The target is molybdopterin cofactor biosynthesis protein D from Leptospira, or possibly one domain of it.

Target sequence: MKVEILCFAALKDFFPIKQTIEIEFNFNVSQLKEFLGKQNPNAVKILNVSRVSINQRIVKEAEIIPENAIIAILPPSSGG

Starting nanobody (VHH), numbered sequentially like the target: DVQLVESGGGLVHPGGSLRLSCAASGRTDGLYATGWFRQAPGKDREFVAAIIWSLDFTYYADSVQGRFTISRDNDKNSVYLQMNSLKPEDTAVYYCAAALDDSGAIDESDYDYWGRGTQVTVSS

Backbone model:
């Protein structure tokens, strides 16, 4: 299934600001972070601490990703 | 420095609507994000909604998605929170906050400036 990924803040150093990717049906947020970490292992630490929105709603790691979702990955500030 | 002033709070019946405003003044050029938080009596302050200025990108806590809408007015340096279908559970002091640096803008620590808050009470 296709989803759109929006990367914010420091994540723009590791991924395009906006991209369309194809993932398996019934992926959750945790599995998406793992998938992206395999594409760029340097991003694993920041991905692990990032919050995620699905279609503009902040969600938890176990949330199942719907088809054609717009997913924002929202890392914490780097400390001020 | 940035000063934030909330307004528009009040008492409303369940199912009603209120519109909160956040007016920013001072050094407001280059603000990254503006957000709303709320604190109910005896609870921790929680994220409600945010807007990232440069992207016009908005996002919401799960509990308010579909009922609340955050928006902005660039000419007045103002951000608004339209609150519809209000429930007793929405009763809280609502705070406006502003962030200077890019981040996810969800956690309190992402925000540098805070208003004093405005009371919203939803009661029969």

Nothing here is measured in a lab: the structures are computed, and each effect is judged from the predicted interface.

The first variant is Y59L/D110S, with the starting nanobody as the reference. Binder Y59, in CDR2, rests against target Q56, I58 and L74, while D110, in CDR3, hydrogen bonds to target S77, including its backbone. The predicted annotation for the pair is affinity-reducing, so the reference stays. No reliable pose emerges. Losing a broad aromatic ring or shortening a hydrogen bond acceptor could each be costly, and this variant cannot separate them.

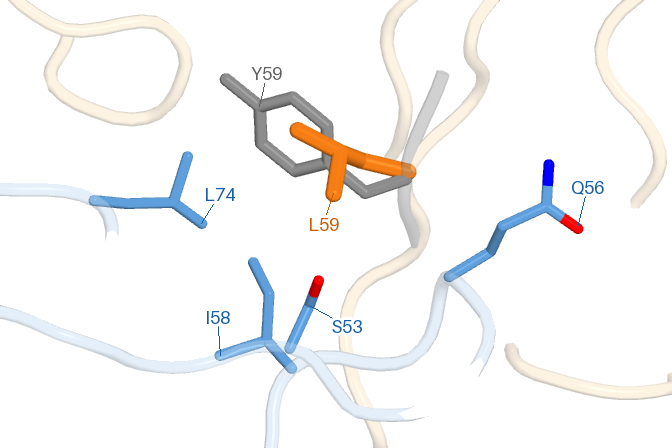
Y59L beside target S53, Q56, I58 and L74, with the old side chain in gray, the new one in orange and target residues in blue. The close-ups each come from a single predicted structure, whose polar contacts are dashed; the discussion ignores those that don't recur across predictions.

S103F changes a CDR3 serine that lies against target S77. Looking at this swap, the computed binding verdict is strongly unfavorable, and it is dropped. Again the model cannot place the nanobody with confidence. A phenyl ring may simply be too large for a spot so close to the target's P75 to S78 loop.

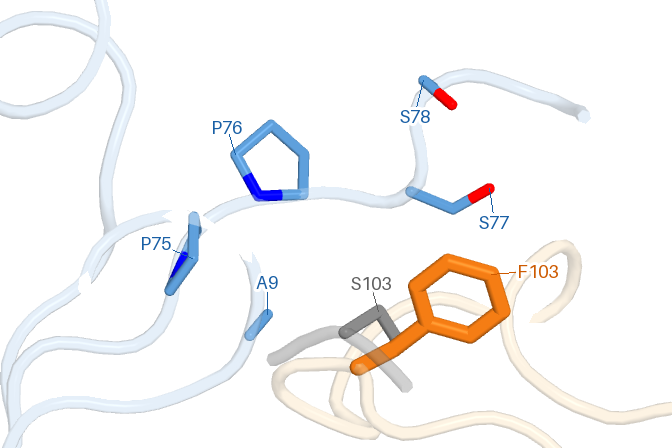
S103F with target A9 and P75 to S78.

S103D puts a short acidic side chain at the same contact with target S77. Our model suggests that it hinders recognition of the target, so serine stays. D103 still touches S77 and even adds a backbone-to-backbone hydrogen bond with it. Those contacts don't explain the loss, though the extra bulk or an unpaired charge might.

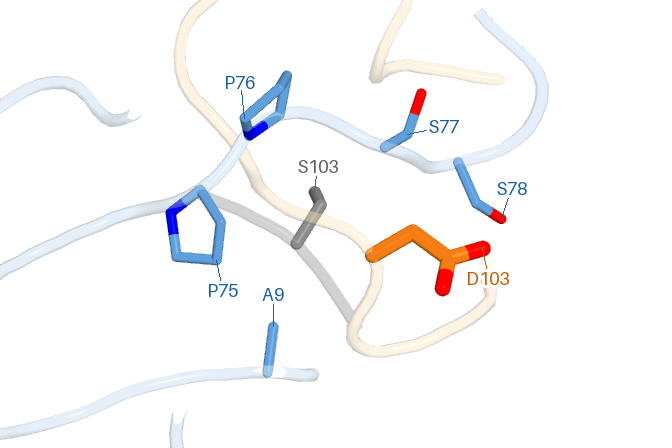
S103D with target A9 and P75 to S78.

G30S sits in CDR1, where the glycine has no consistent contact with the target. This variant is predicted to leave the binder about as able to bind as before, and it is not kept. The serine makes no lasting contact either, which probably explains the indifference.

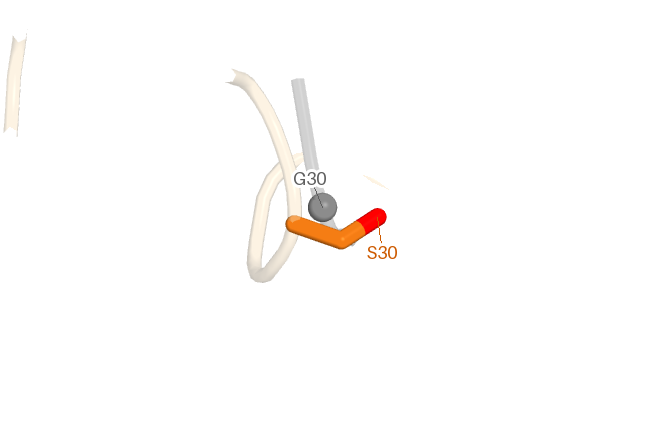
G30S, with no target residue near enough to draw.

S103T returns to the serine against target S77, keeping its hydroxyl and adding a methyl. The modelled annotation is affinity-reducing, and the reference is unchanged. T103 stays against S77 and hydrogen bonds to its backbone, so once more an added bond does not bring a better result. Phenylalanine, aspartate and threonine are all larger than serine, which suggests that room is limited here.

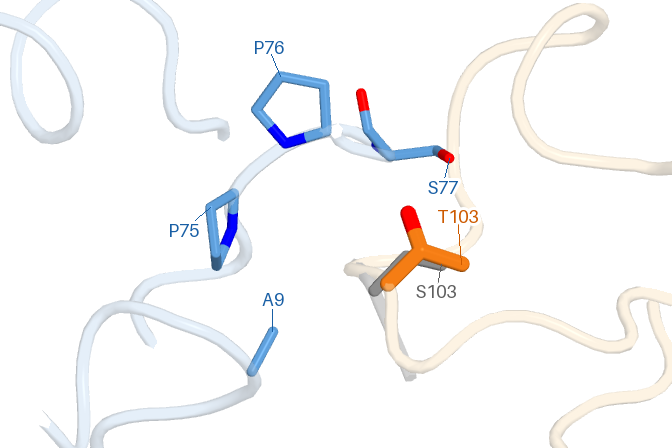
S103T with target A9, P75, P76 and S77.

L55E replaces a CDR2 leucine that leans on target F8. Here the predicted binding verdict is favorable, and this variant becomes the reference. E55 keeps the F8 contact and forms a salt bridge with target K12. Elsewhere, binder D102 loses its own bridge to K12, and binder F57 picks up target Q56. Glutamate plausibly fits because its methylenes can lie against the ring while its carboxylate reaches the lysine.

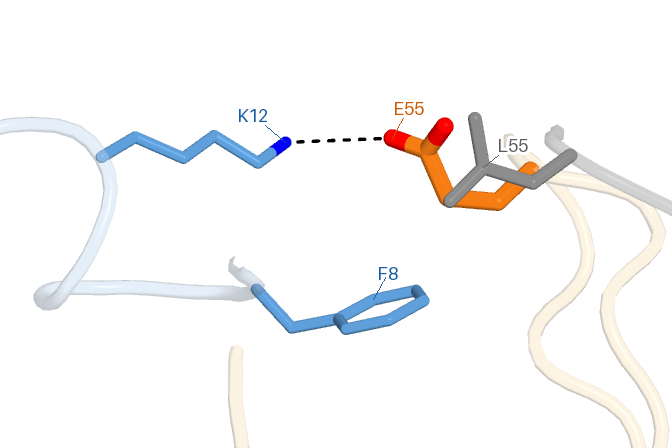
L55E with target F8 and K12.

I52S changes another CDR2 residue that sits against target F8. Our model suggests that this severely hinders recognition, so I52 is retained. The variant has no trustworthy pose to inspect. The likely problem is that a small polar serine cannot supply the hydrophobic surface that isoleucine offers the aromatic ring.

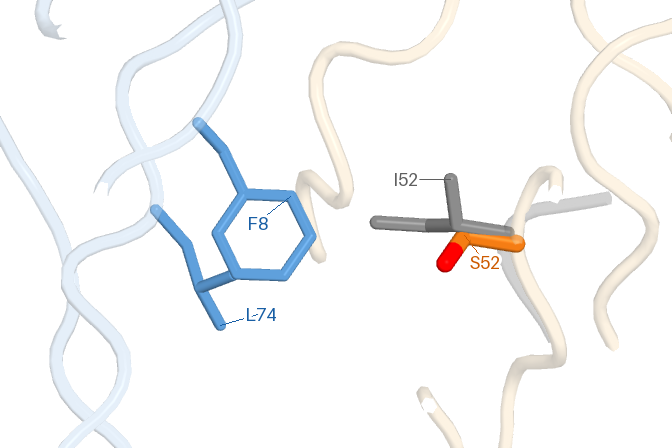
I52S with target F8 and L74.

D101R reverses the charge of a CDR3 residue that has no stable target contact. The variant is expected to leave the binder better able to bind, and it becomes the reference, now carrying L55E/D101R. R101 hydrogen bonds to target S77, and binder D110 shows a bond to that serine as it did at the start, while F57 lets go of target Q56. Arginine's reach probably matters, and a positive charge may also help settle this acidic CDR3.

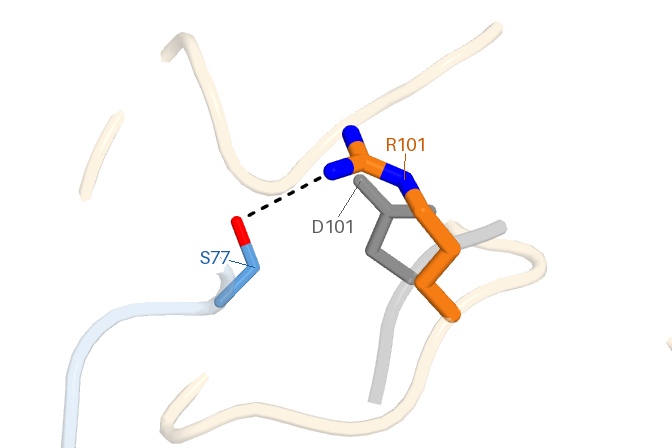
D101R with target S77.

G104V adds a side chain to a CDR3 glycine whose backbone hydrogen bonds to the backbone of target P75. Its predicted annotation is affinity-reducing, and it is set aside. The backbone bond survives and binder F57 regains target Q56, but several CDR3 contacts go: R101 with target S77, D102 with target A9, and I106 with target L74. The valine seems to make room for itself by displacing its neighbors.

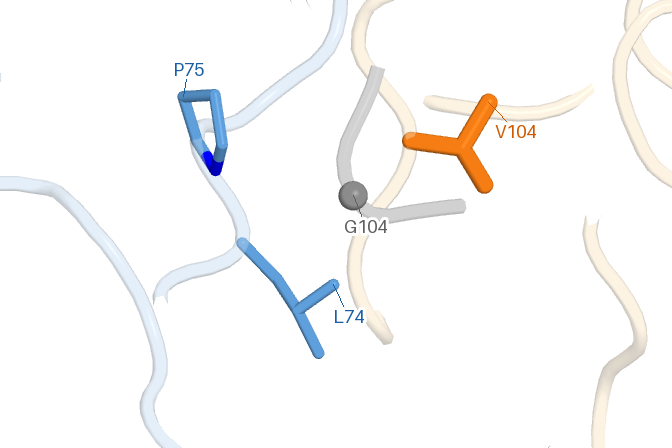
G104V with target L74 and P75.

S103L/D110S alters the binder serine that touches target S77 and the aspartate that hydrogen bonds to it. Looking at the pair, the modelled binding verdict is strongly unfavorable, so neither swap is kept. L103 still contacts S77, but S110 only grazes it. Binder R101 loses its bond to S77 and G104 its bond to target P75, although F57 gains target Q56. The hold on this target loop appears to loosen broadly, with the share due to each swap unknown.

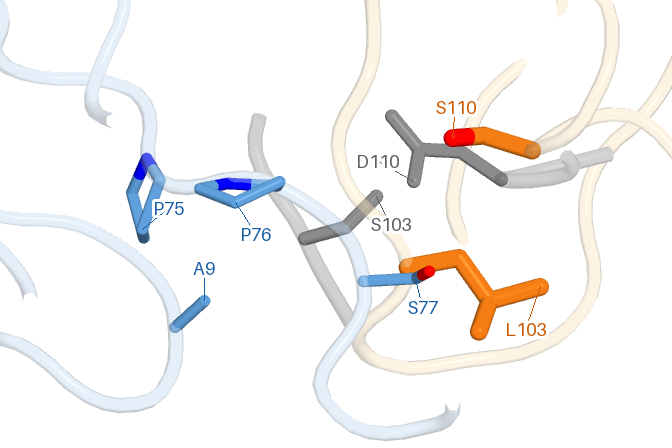
S103L/D110S with target A9, P75, P76 and S77.

G104L tries a longer side chain at the glycine that bonds to target P75. Our model suggests that it greatly hinders recognition, and glycine stays. L104 packs against target F8 and A9, and new contacts appear from binder F57, A105 and D110 to target Q56, P76 and S77, respectively. However, the P75 backbone bond is gone, along with R101's bond to S77 and I106's contact with target L74. The new packing probably reflects a CDR3 pushed out of its preferred position.

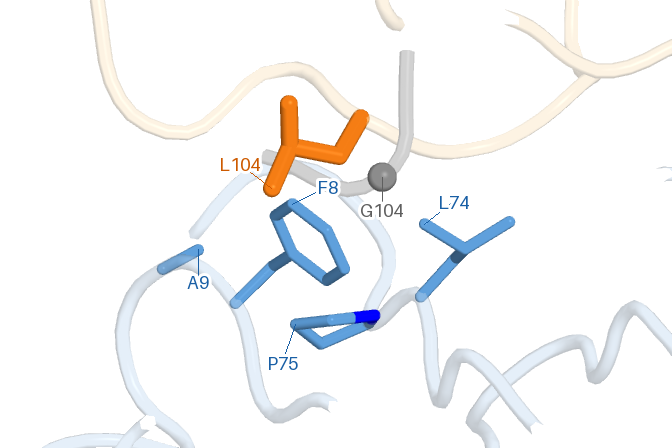
G104L with target F8, A9, L74 and P75.

S103P/I106V changes the serine against target S77 and a CDR3 isoleucine that nestles among target R51, I58 and L74. This variant is predicted to leave the binder much less able to bind, and it is discarded. P103 only brushes target P75 and S77, while V106 keeps R51 and I58 but misses L74. Binder R101 and D110 each lose a hydrogen bond to S77. D110 now packs against that serine, D102 bonds to target S78 and F57 touches target Q56, evidently without compensating. Proline's constrained backbone, valine's shorter reach or both could be responsible.

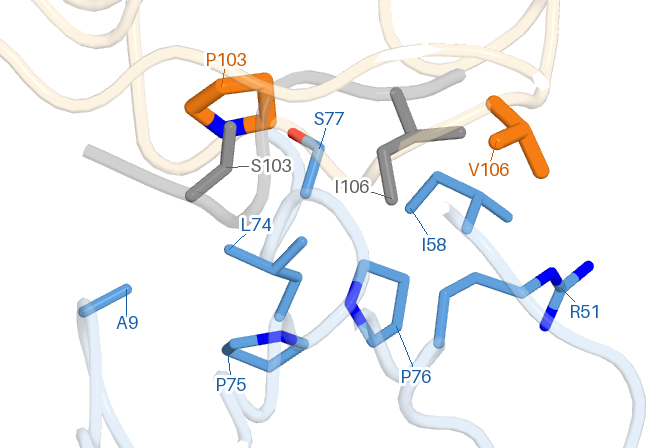
S103P/I106V with target A9, R51, I58, L74 and P75 to S77.

W53L/D102E combines a swap at a CDR2 tryptophan that has no regular target contact with one at a CDR3 aspartate that rests on target A9. The computed annotation is affinity-enhancing, and both swaps join L55E/D101R in the reference. L53 also stays clear of the target. E102 keeps A9 and forms a salt bridge with target K12, while binder E55 loses its contact with target F8. The longer acid reaching the lysine is an appealing explanation, but neither swap is tested alone, so an indirect effect of W53L remains possible.

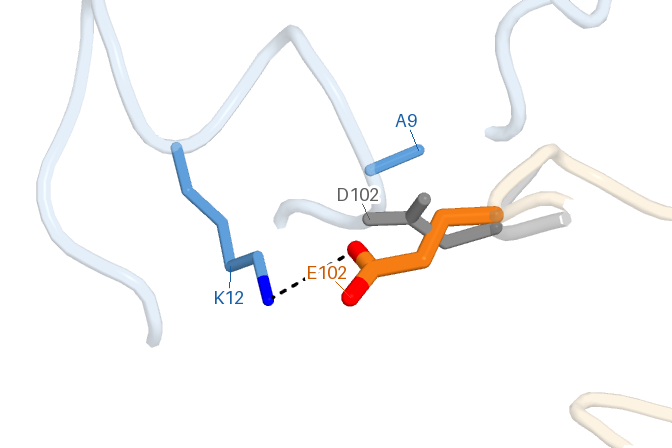
D102E with target A9 and K12.

G104V is now tried on this updated reference, where the glycine still bonds to the backbone of target P75. This time the predicted binding verdict is strongly unfavorable, and the swap is again left out. V104 keeps the bond and packs against target L74 and P75, while binder E55 and F57 regain target F8 and Q56. Yet I106 loses L74 and R101 loses target S77, just as with the earlier valine and leucine. A side chain at 104 seems to crowd I106 away from its partner.

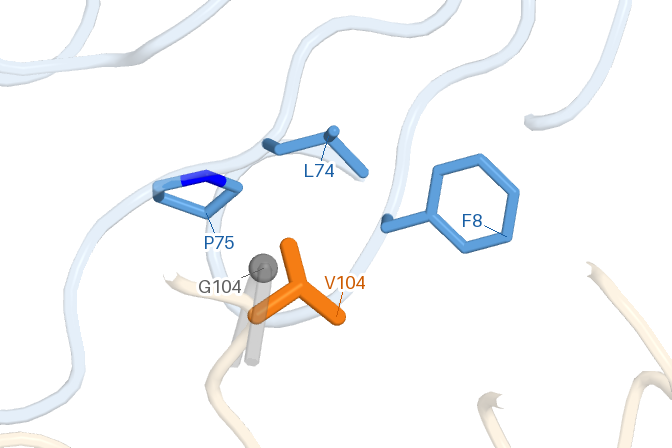
G104V with target F8, L74 and P75.

D29F puts an aromatic ring in place of a CDR1 aspartate that does not engage the target consistently. Our model suggests that recognition is essentially unaffected, so the reference stands. F29 finds no lasting partner, and the only gain is binder E55 touching target F8 again. As with G30S, the position is probably too far from the target to matter much.

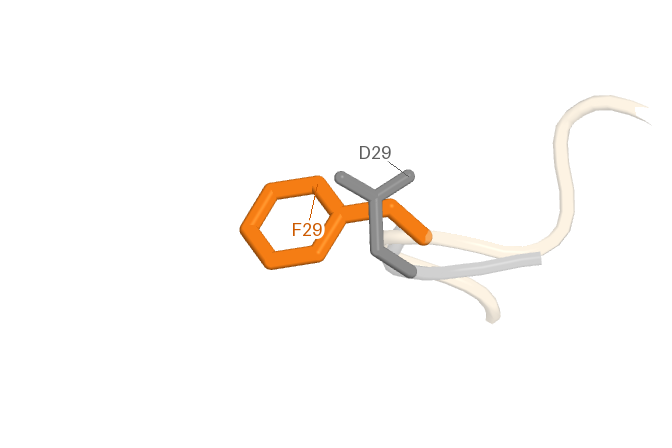
D29F, with no target residue close enough to show.

G104V/I106V changes both the glycine bonded to target P75 and the isoleucine that contacts target R51, I58 and L74. The variant is expected to leave the binder far less able to bind, and it is not carried forward. V104 keeps the backbone bond and touches L74, while V106 reaches only R51 and I58. Binder E102 loses its salt bridge to target K12, though E55 and F57 regain target F8 and Q56. Shrinking residue 106 does not rescue valine at 104, which already fares very poorly on its own.

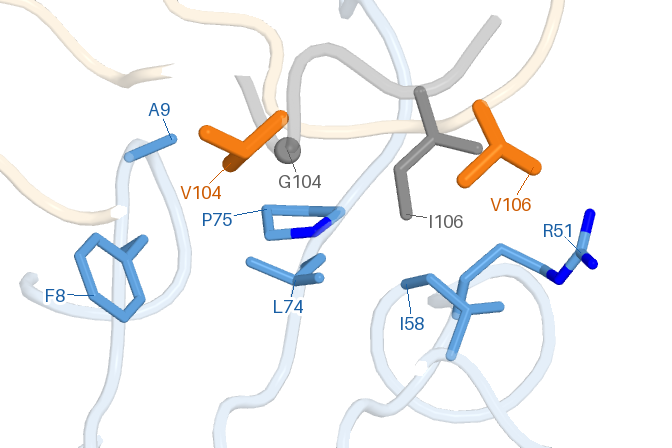
G104V/I106V with target F8, A9, R51, I58, L74 and P75.

The best design overall carries W53L/L55E/D101R/D102E. It is predicted to bind far better than the starting nanobody, and its modelled interface is confident.

Final sequence: DVQLVESGGGLVHPGGSLRLSCAASGRTDGLYATGWFRQAPGKDREFVAAIILSEDFTYYADSVQGRFTISRDNDKNSVYLQMNSLKPEDTAVYYCAAALRESGAIDESDYDYWGRGTQVTVSS

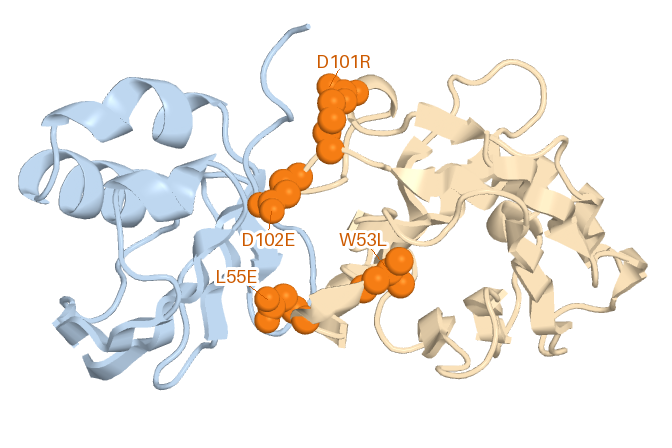
The whole final complex, with the target in pale blue, the binder in pale orange and the side chains that differ from the start as orange spheres.

For this target, the predictions favor hydrophobic side chains over the patch formed by its L6, F8, I58, A72 and L74. Binder I52, F57, Y59 and I106 provide that cover, though only I52 is tested alone. Next to it, binder T58 and Y60 hydrogen bond to target Q56 and I58, Q65 rests on target R57, and the acids D62 and D107 pair with target R57 and R51. These polar contacts are present in both the starting and final models but are never swapped.

The predicted gains come with longer charged side chains: arginine at binder 101 to reach target S77, and glutamate near target K12. E55 helps when introduced but has no consistent contact in the final model, where E102, which arrives together with L53, holds the lysine.

Along the target's P75 to S78 loop, the predictions favor a close fit, with serine at binder 103, glycine at 104 and probably aspartate at 110. They argue against anything larger at 103 or 104, even when it adds contacts, and against a small polar residue at 52. The swaps tried in CDR1 make little predicted difference.